The target was a glyoxalase from Bacillales: MELKHINLTVDNIGETREFLQTYFDFTLKTEAGKNPEVLLGKDGFILTLMQGKDVSYPKTFHIGFPQKSKEDVDNIHTSLKVAGYKVPDPKVTPHGYTFYIKAPGNFMIEVLAFI

The starting binder was a nanobody, numbered here sequentially along its chain: QVQLVESGGGLVQPGGSLRLSCAASGFEFKYKSMNWVRQPPGKGLEWVSGIGPDSDRKTYADSVEGRFTIIRDNDKKMVYLQMTSLKTEDTAVYYCAKDIRFIRNKLRIGGRKVSEGQGTQVTVSS

Here is the predicted structure of the unmutated complex.
């Protein structure tokens, strides 16, 4: 069996959807303004965004986007940095070359390349 | 239909000032990071400045930091570039852009391969 669906509750569906479409290659499948909105990622992964209020996540909660190379991680990092997002520099960790960004929906995203 | 219309370019002497404007329509402007990019004569596109959906998050290329200011007005769907202390090296066609990404170390603009505006010419010459 494969994990192919996650729902994330956010207080700003539209802003979170636009961010995921722009930087993480999601496409919107529902009409804009729906609750939930349905996003499709690579290989048919389904992300739903549900309306909440005052949403926060546990400190270590995150979703990950593995990349094929260190260069791909750096390019995504540069794209987010020039767009004005707060993005710490990528670091080598036991699990790869990685950085984290807080999405507009208040959840953390990990962008990594396995080493 | 996405439209970005640049204006405000011109001929100025070194040390002069210009304010570029970009009128945007056809997309959710308030959710997008907006950017200025430029193409100097005979060269490729280079990124100049960006501003996040939150107007407090402004970024600048090293070559223009301290001289250029990016501003957005979400109510009017406008982006501005206030340029001061202009140098001959600033001579270029300037484009407003959304959805800038870097892929394989190359600048990519939006979902289209070509700038969505006509650009505005800035010429800095004695």
């Amino acid at each position: 069996m494969e994990l192919k669906h996650i729902n994330l509750t956010v207080d700003n569906i539209g802003e979170t959807r636009e961010f995921l479409q722009t930087y993480f290659d999601f496409t919107l499948k529902t009409e804009a303004g729906k609750n939930p909105e349905v996003l499709l990622g690579k290989d048919g992964f389904i992300l739903t965004l549900m309306q909440g209020k005052d949403v926060s996540y546990p400190k270590t909660f995150h979703i990950g986007f593995p990349q094929k190379s260190k260069e791909d991680v750096d390019n995504i990092h540069t794209s987010l940095k020039v767009a004005g997002y707060k993005v710490p520099d990528p670091k080598v960790t036991p699990h790869g070359y990685t950085f984290y960004i807080k999405a507009p929906g208040n959840f953390m995203i990990e962008v990594l390349a396995f080493i | 239909q996405v439209q970005l219309v640049e204006s405000g370019g011109g001929l100025v002497q070194p040390g002069g000032s210009l304010r570029l404007s970009c009128a945007a329509s056809g997309f959710e402007f308030k959710y997008k990071s907006m950017n200025w990019v430029r193409q100097p004569p005979g060269k490729g596109l280079e990124w100049v400045s960006g501003i996040g959906p939150d107007s407090d998050r402004k970024t600048y290329a090293d070559s223009v930091e301290g001289r250029f200011t990016i501003i957005r007005d979400n109510d009017k769907k406008m982006v501005y570039l206030q340029m001061t202390s202009l140098k001959t090296e600033d001579t270029a066609v300037y484009y407003c852009a959304k959805d800038i990404r870097f892929i394989r170390n190359k600048l990519r603009i939006g979902g289209r391969k070509v700038s969505e505006g006509q650009g505005t010419q800035v010429t800095v010459s004695s």

All structures and effects on binding were computed rather than measured.

## Candidate 1: position 33

The first candidate had leucine in place of the binder's Ser33, which lay against target Ala83 and hydrogen-bonded to its backbone. Predicted binding went down sharply, and the starting sequence remained the working design. No reliable binding geometry emerged, perhaps because leucine was too bulky for so close an approach.

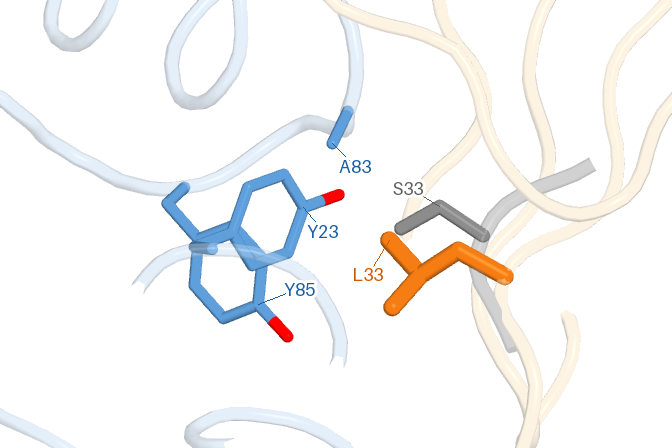
Leucine in place of Ser33, with the old side chain gray, the new one orange, and target Tyr23, Ala83 and Tyr85 blue. Here and below, any dashes link polar atoms that lie close in one sampled model; the text counts only contacts that most of the models share.

## Candidate 2: positions 31 and 102

Aspartate stood in place of Tyr31, which rested on target Gly14, Glu15 and Glu18, and proline in place of Phe102, which covered target Asn75, Thr78 and Val82. This binder's modelled interaction was far weaker than that of the working design, and both replacements were dropped.

The complex could not be placed with confidence. Losing the aromatic rings may have been responsible, and proline may also have disturbed the hydrogen bond from the Phe102 backbone to target Ser79.

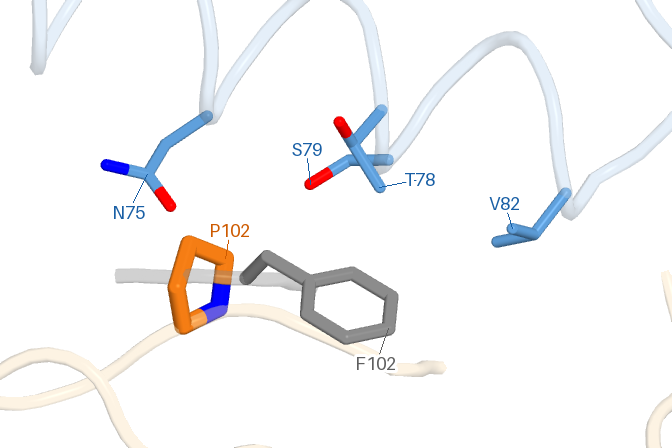
Proline in place of Phe102, overlaid on the earlier pose beside target Asn75, Thr78, Ser79 and Val82.

## Candidate 3: positions 57 and 105

Glycine took the place of both Arg57, which leaned on target Gly84 and Tyr85, and Asn105, which hydrogen-bonded to target Glu71 and Asn75. The predicted complex seemed about as tightly bound, and the working design was unchanged.

Gly57 only grazed the target, while Gly105 kept the backbone hydrogen bond to Asn75. Neither original side chain appeared essential.

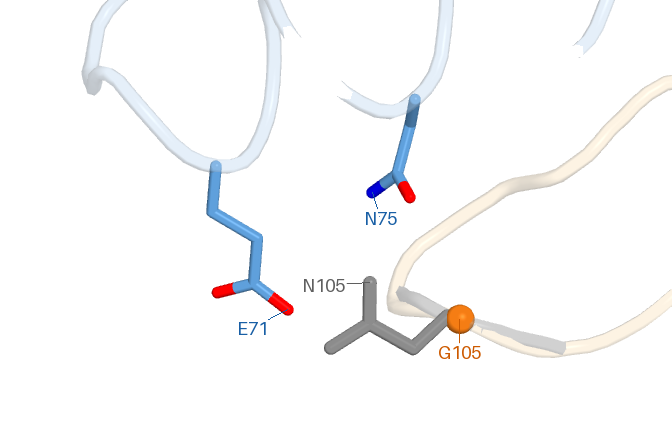
Glycine in place of Asn105, with target Glu71 and Asn75.

## Candidate 4: positions 52 and 103

This candidate had leucine in place of Gly52 and serine in place of Ile103, residues that just brushed target Ala83 and Asn75, respectively. Its predicted engagement faded greatly, and it was set aside. No dependable pose was found, and the faint original contacts did not explain the loss.

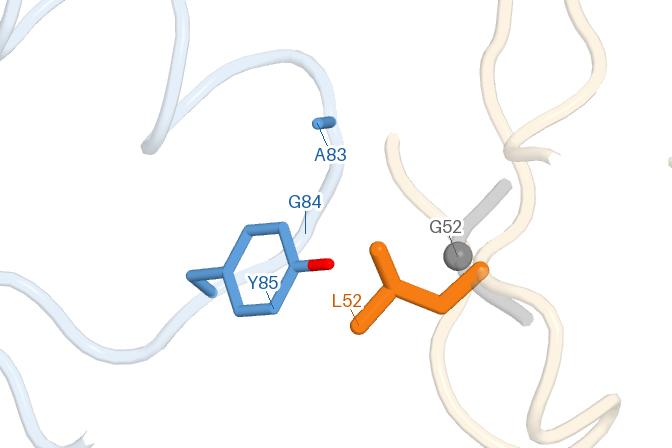
Leucine in place of Gly52, with target Ala83, Gly84 and Tyr85.

## Candidate 5: positions 32, 57 and 104

Tyrosine stood in place of Lys32, which formed a salt bridge with target Glu18 and a hydrogen bond with Thr22. Methionine replaced Arg57, beside target Gly84 and Tyr85, and tyrosine replaced Arg104, which skimmed target Glu71 and Asn75. Affinity was estimated to be far lower than that of the working design, which was retained.

The new contacts were uncertain. Since Arg57 had seemed dispensable, the missing lysine charge was a plausible cause, though it was not tested alone.

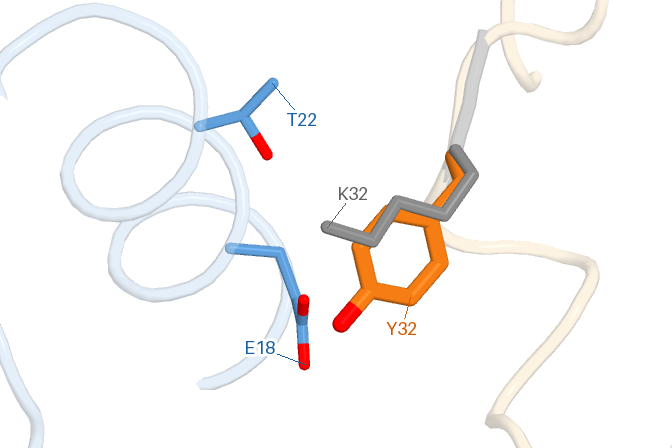
Tyrosine in place of Lys32, overlaid on the earlier pose beside target Glu18 and Thr22.

## Candidate 6: positions 32 and 102

Threonine took the place of Lys32, the partner of target Glu18 and Thr22, and histidine that of Phe102, which lay across target Asn75, Thr78 and Val82. Computed binding fell steeply, and neither replacement was kept.

Thr32 scarcely reached Glu18, and His102 held Thr78 and Val82 but not Asn75. The binder's Ser33 also lost its hold on target Ala83. New hydrogen bonds from binder Arg57 apparently could not offset a lost salt bridge together with a smaller, more polar ring.

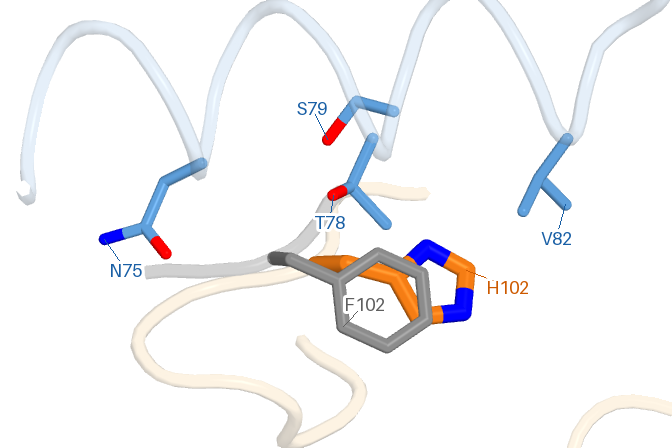
Histidine in place of Phe102, with target Asn75, Thr78, Ser79 and Val82.

## Candidate 7: positions 33, 102 and 108

This candidate had threonine in place of Ser33, next to target Ala83, and isoleucine in place of Phe102, on the target helix bearing Val82. Glutamate replaced Arg108, which had no lasting target contact. The predicted interaction was much weaker than that of the working design, which stood.

Thr33 made only glancing contacts, Ile102 lost the packing on target Asn75 and Val82, and binder Asp99 came near the like-charged target Glu18. The branched side chains may have fitted poorly, although no single replacement could be blamed.

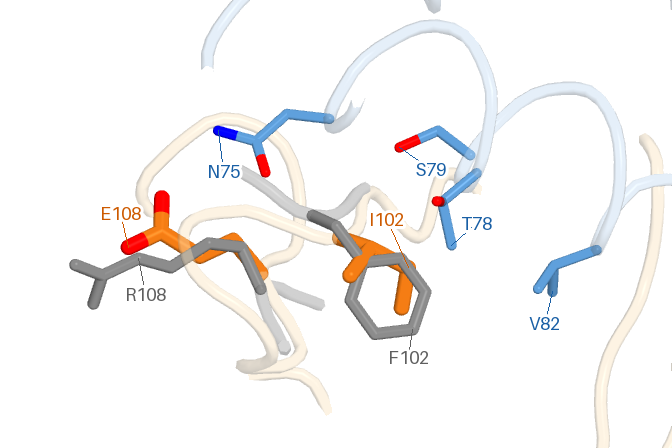
Isoleucine in place of Phe102 and glutamate in place of Arg108, with target Asn75, Thr78, Ser79 and Val82.

## Candidate 8: position 52

Asparagine stood in place of Gly52, which had only light contact with target Ala83. The modelled complex seemed more tightly bound, and this candidate became the working design.

Asn52 settled against target Gly84, probably filling space that glycine had left empty. A compact polar side chain may have suited this stretch of loop backbone better than leucine, though leucine had been tried only alongside another replacement.

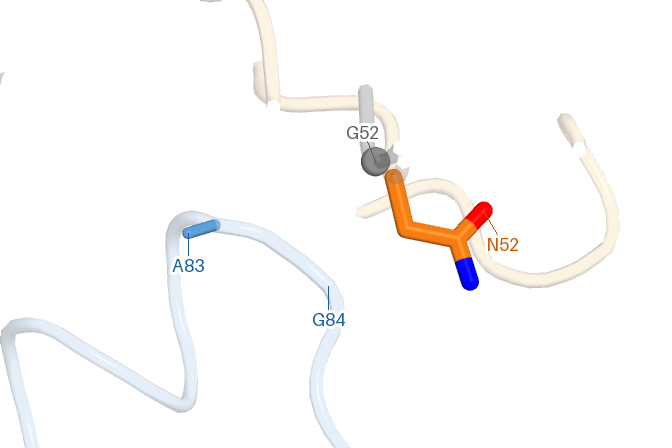
Asparagine in place of Gly52, with target Ala83 and Gly84.

## Candidate 9: positions 31 and 57

Lysine took the place of Tyr31, which covered target Gly14, Glu15 and Glu18. Asparagine replaced Arg57, now lying against target Gly84 and the like-charged Lys86. Engagement was predicted to fade markedly, and the candidate was discarded.

No trustworthy pose emerged. Charge alone would have favored both replacements, so the result suggested that this acidic patch of helix needed the broad tyrosine ring more than a positive charge.

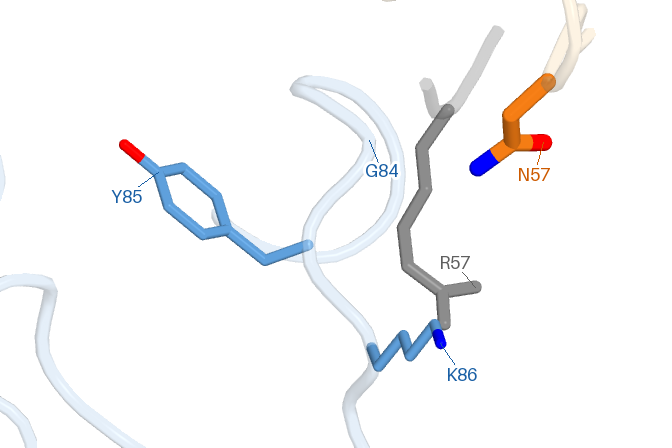
Asparagine in place of Arg57, with target Gly84, Tyr85 and Lys86.

## Candidate 10: positions 35, 51 and 102

Serine stood in place of Asn35 and valine in place of Ile51, both marginal neighbors of target Ala83. Leucine replaced Phe102, which spanned target Asn75, Thr78 and Val82. Estimated affinity was lower than that of the working design, so none was carried forward.

Leu102 kept Asn75 and Thr78 but missed Val82, and binder Asn105 lost its hydrogen bonding to Asn75. Ser35 had no stable contact, while Val51 remained marginal. Hydrophobicity at position 102 was probably insufficient without the reach of the phenyl ring.

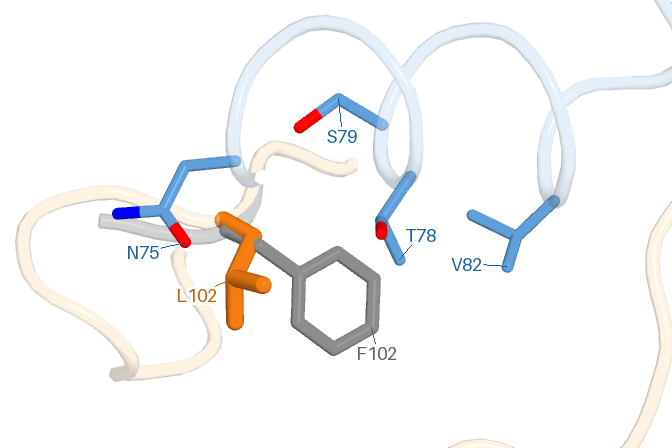
Leucine in place of Phe102, with target Asn75, Thr78, Ser79 and Val82.

## Candidate 11: positions 59, 99 and 101

This candidate had tryptophan in place of Thr59, serine in place of Asp99 and tyrosine in place of Arg101. Thr59 had hydrogen-bonded to the backbone of target Val82, and the others to target Thr22, with Arg101 also forming a salt bridge to target Asp25. Predicted binding dropped a long way, leaving the working design in place.

Trp59 lay on target Lys81 and Val82, Tyr101 lay on target Thr22 and Tyr23, and Ser99 lost contact. The binder shifted, pulling its Tyr31 off the target. Aromatic bulk seemed a poor substitute for directional polar bonds.

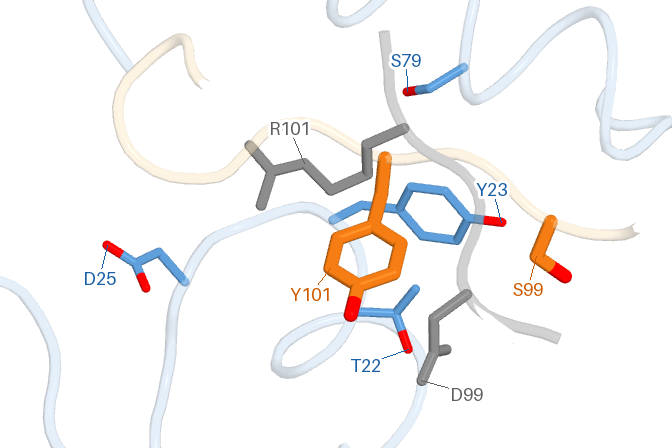
Tyrosine in place of Arg101 and serine in place of Asp99, with target Thr22, Tyr23, Asp25 and Ser79.

## Candidate 12: positions 54 and 106

Serine took the place of Asp54 and glutamate that of Lys106, neither of which had touched the target consistently. The computed interaction was stronger than that of the working design, and both replacements were adopted.

Neither new residue made a steady contact in this model, so contacts did not explain the gain. Loop conformation or longer-range electrostatics may have contributed.

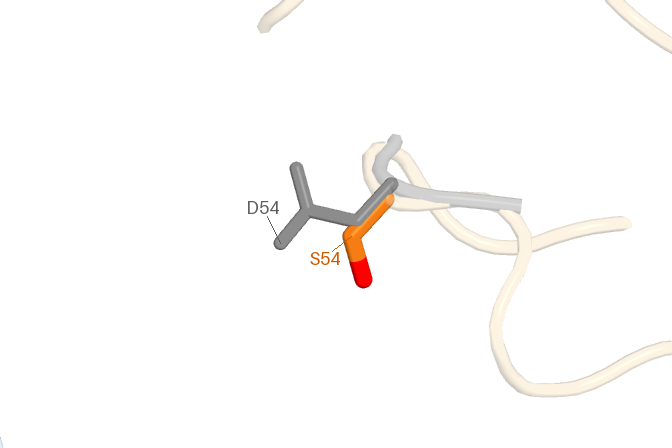
Serine in place of Asp54, with no target residue close enough to be drawn.

## Candidate 13: positions 52 and 106

Glycine returned in place of Asn52, which rested on target Gly84, and lysine in place of Glu106, which had no regular partner. The predicted complex seemed more loosely bound, so Asn52 and Glu106 stayed.

Gly52 merely brushed target Ala83 and Gly84, although binder Pro53 and Arg101 gained packing elsewhere. The loss agreed with the earlier benefit of asparagine alone, but left the role of position 106 unresolved.

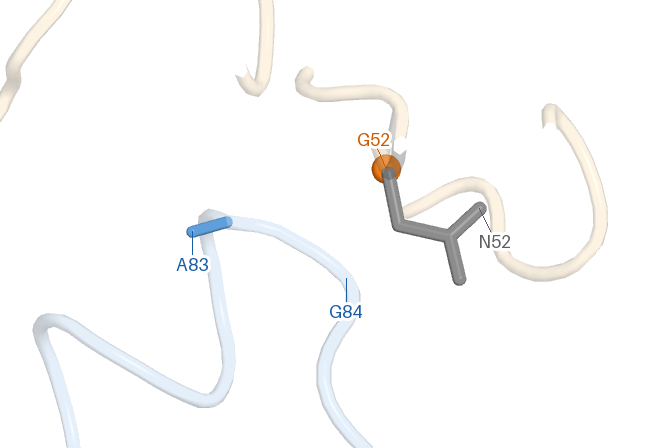
Glycine in place of Asn52, with target Ala83 and Gly84.

## Candidate 14: positions 33, 56 and 104

Alanine stood in place of Ser33, which hydrogen-bonded to the backbone of target Ala83. Glycine replaced both Asp56, which lacked a steady contact, and Arg104, which grazed target Glu71 and Asn75. Engagement was predicted to intensify, and all three entered the working design.

Ala33 still nestled against Ala83, while binder Asn52 took over the hydrogen bond to its backbone and reached target Tyr85. Removing the serine hydroxyl may have allowed this exchange, though the glycines could also have helped the loops settle.

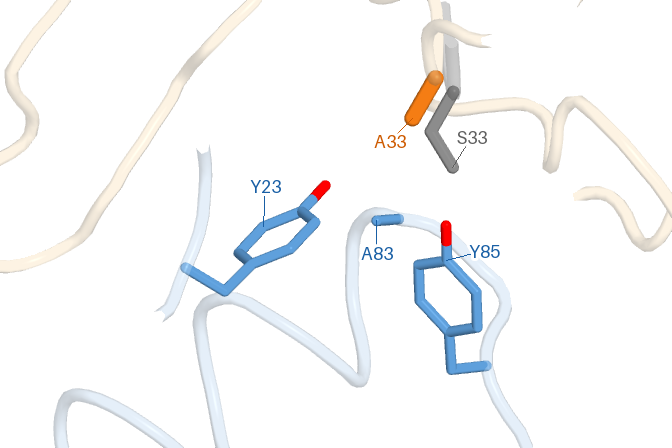
Alanine in place of Ser33, with target Tyr23, Ala83 and Tyr85.

## Candidate 15: positions 52, 59 and 100

Histidine took the place of Asn52, which engaged target Ala83 through Tyr85, and tyrosine that of Thr59, which bonded to the backbone of target Val82. Methionine replaced Ile100, a faint contact of target Tyr23 and Val82. Affinity was estimated to be lower than that of the working design, which was kept.

His52 and Met100 had much the same neighbors as their predecessors. Tyr59 spread over target Lys81, Val82 and Gly84 but lacked the hydrogen bond, and binder Phe102 lost its packing on Val82. As with tryptophan, a large ring at position 59 may have cost more than it added.

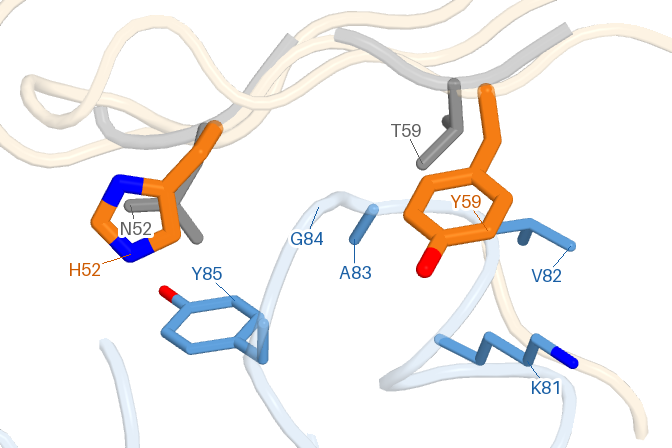
Histidine in place of Asn52 and tyrosine in place of Thr59, with target Lys81 through Tyr85.

## The resulting design

Candidate 14 was the best overall, with predicted binding far stronger than at the start. It carried Ala33, Asn52, Ser54, Gly56, Gly104 and Glu106, and in its model Ser54 hydrogen-bonded to target Glu15.

Its sequence was: QVQLVESGGGLVQPGGSLRLSCAASGFEFKYKAMNWVRQPPGKGLEWVSGINPSSGRKTYADSVEGRFTIIRDNDKKMVYLQMTSLKTEDTAVYYCAKDIRFIGNELRIGGRKVSEGQGTQVTVSS

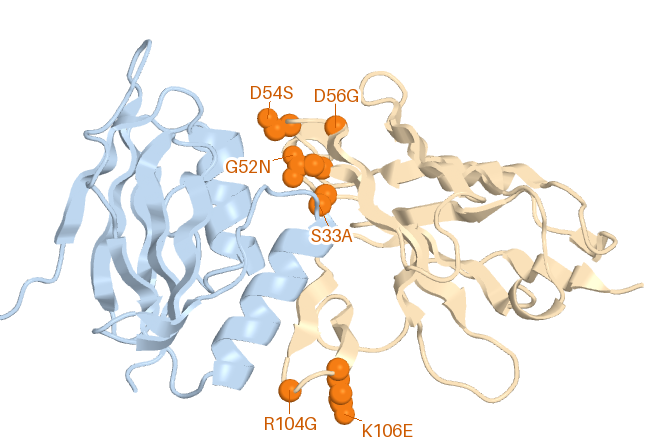
The final complex, with the target pale blue, the binder pale orange and the side chains that differ from the start as orange spheres.

The predictions favored a binder with aromatic rings on the target's helices: Tyr31 over Gly14, Glu15 and Glu18, and Phe102 over Asn75, Thr78 and Val82. Binder Trp47 also met Val82 but was never varied. They favored keeping the charged Lys32, Asp99 and Arg101 opposite target Glu18, Thr22 and Asp25. Along target Val82 to Tyr85, they preferred a very small binder residue at 33, with asparagine at 52 and threonine at 59 to hydrogen-bond to the target backbone.

The binder's side chains at 57, 104 and 105 seemed dispensable. The predictions disfavored added bulk at 33, large rings at 59, and loss of the aromatic anchors or salt bridges, although most of these preferences were inferred from replacements made together.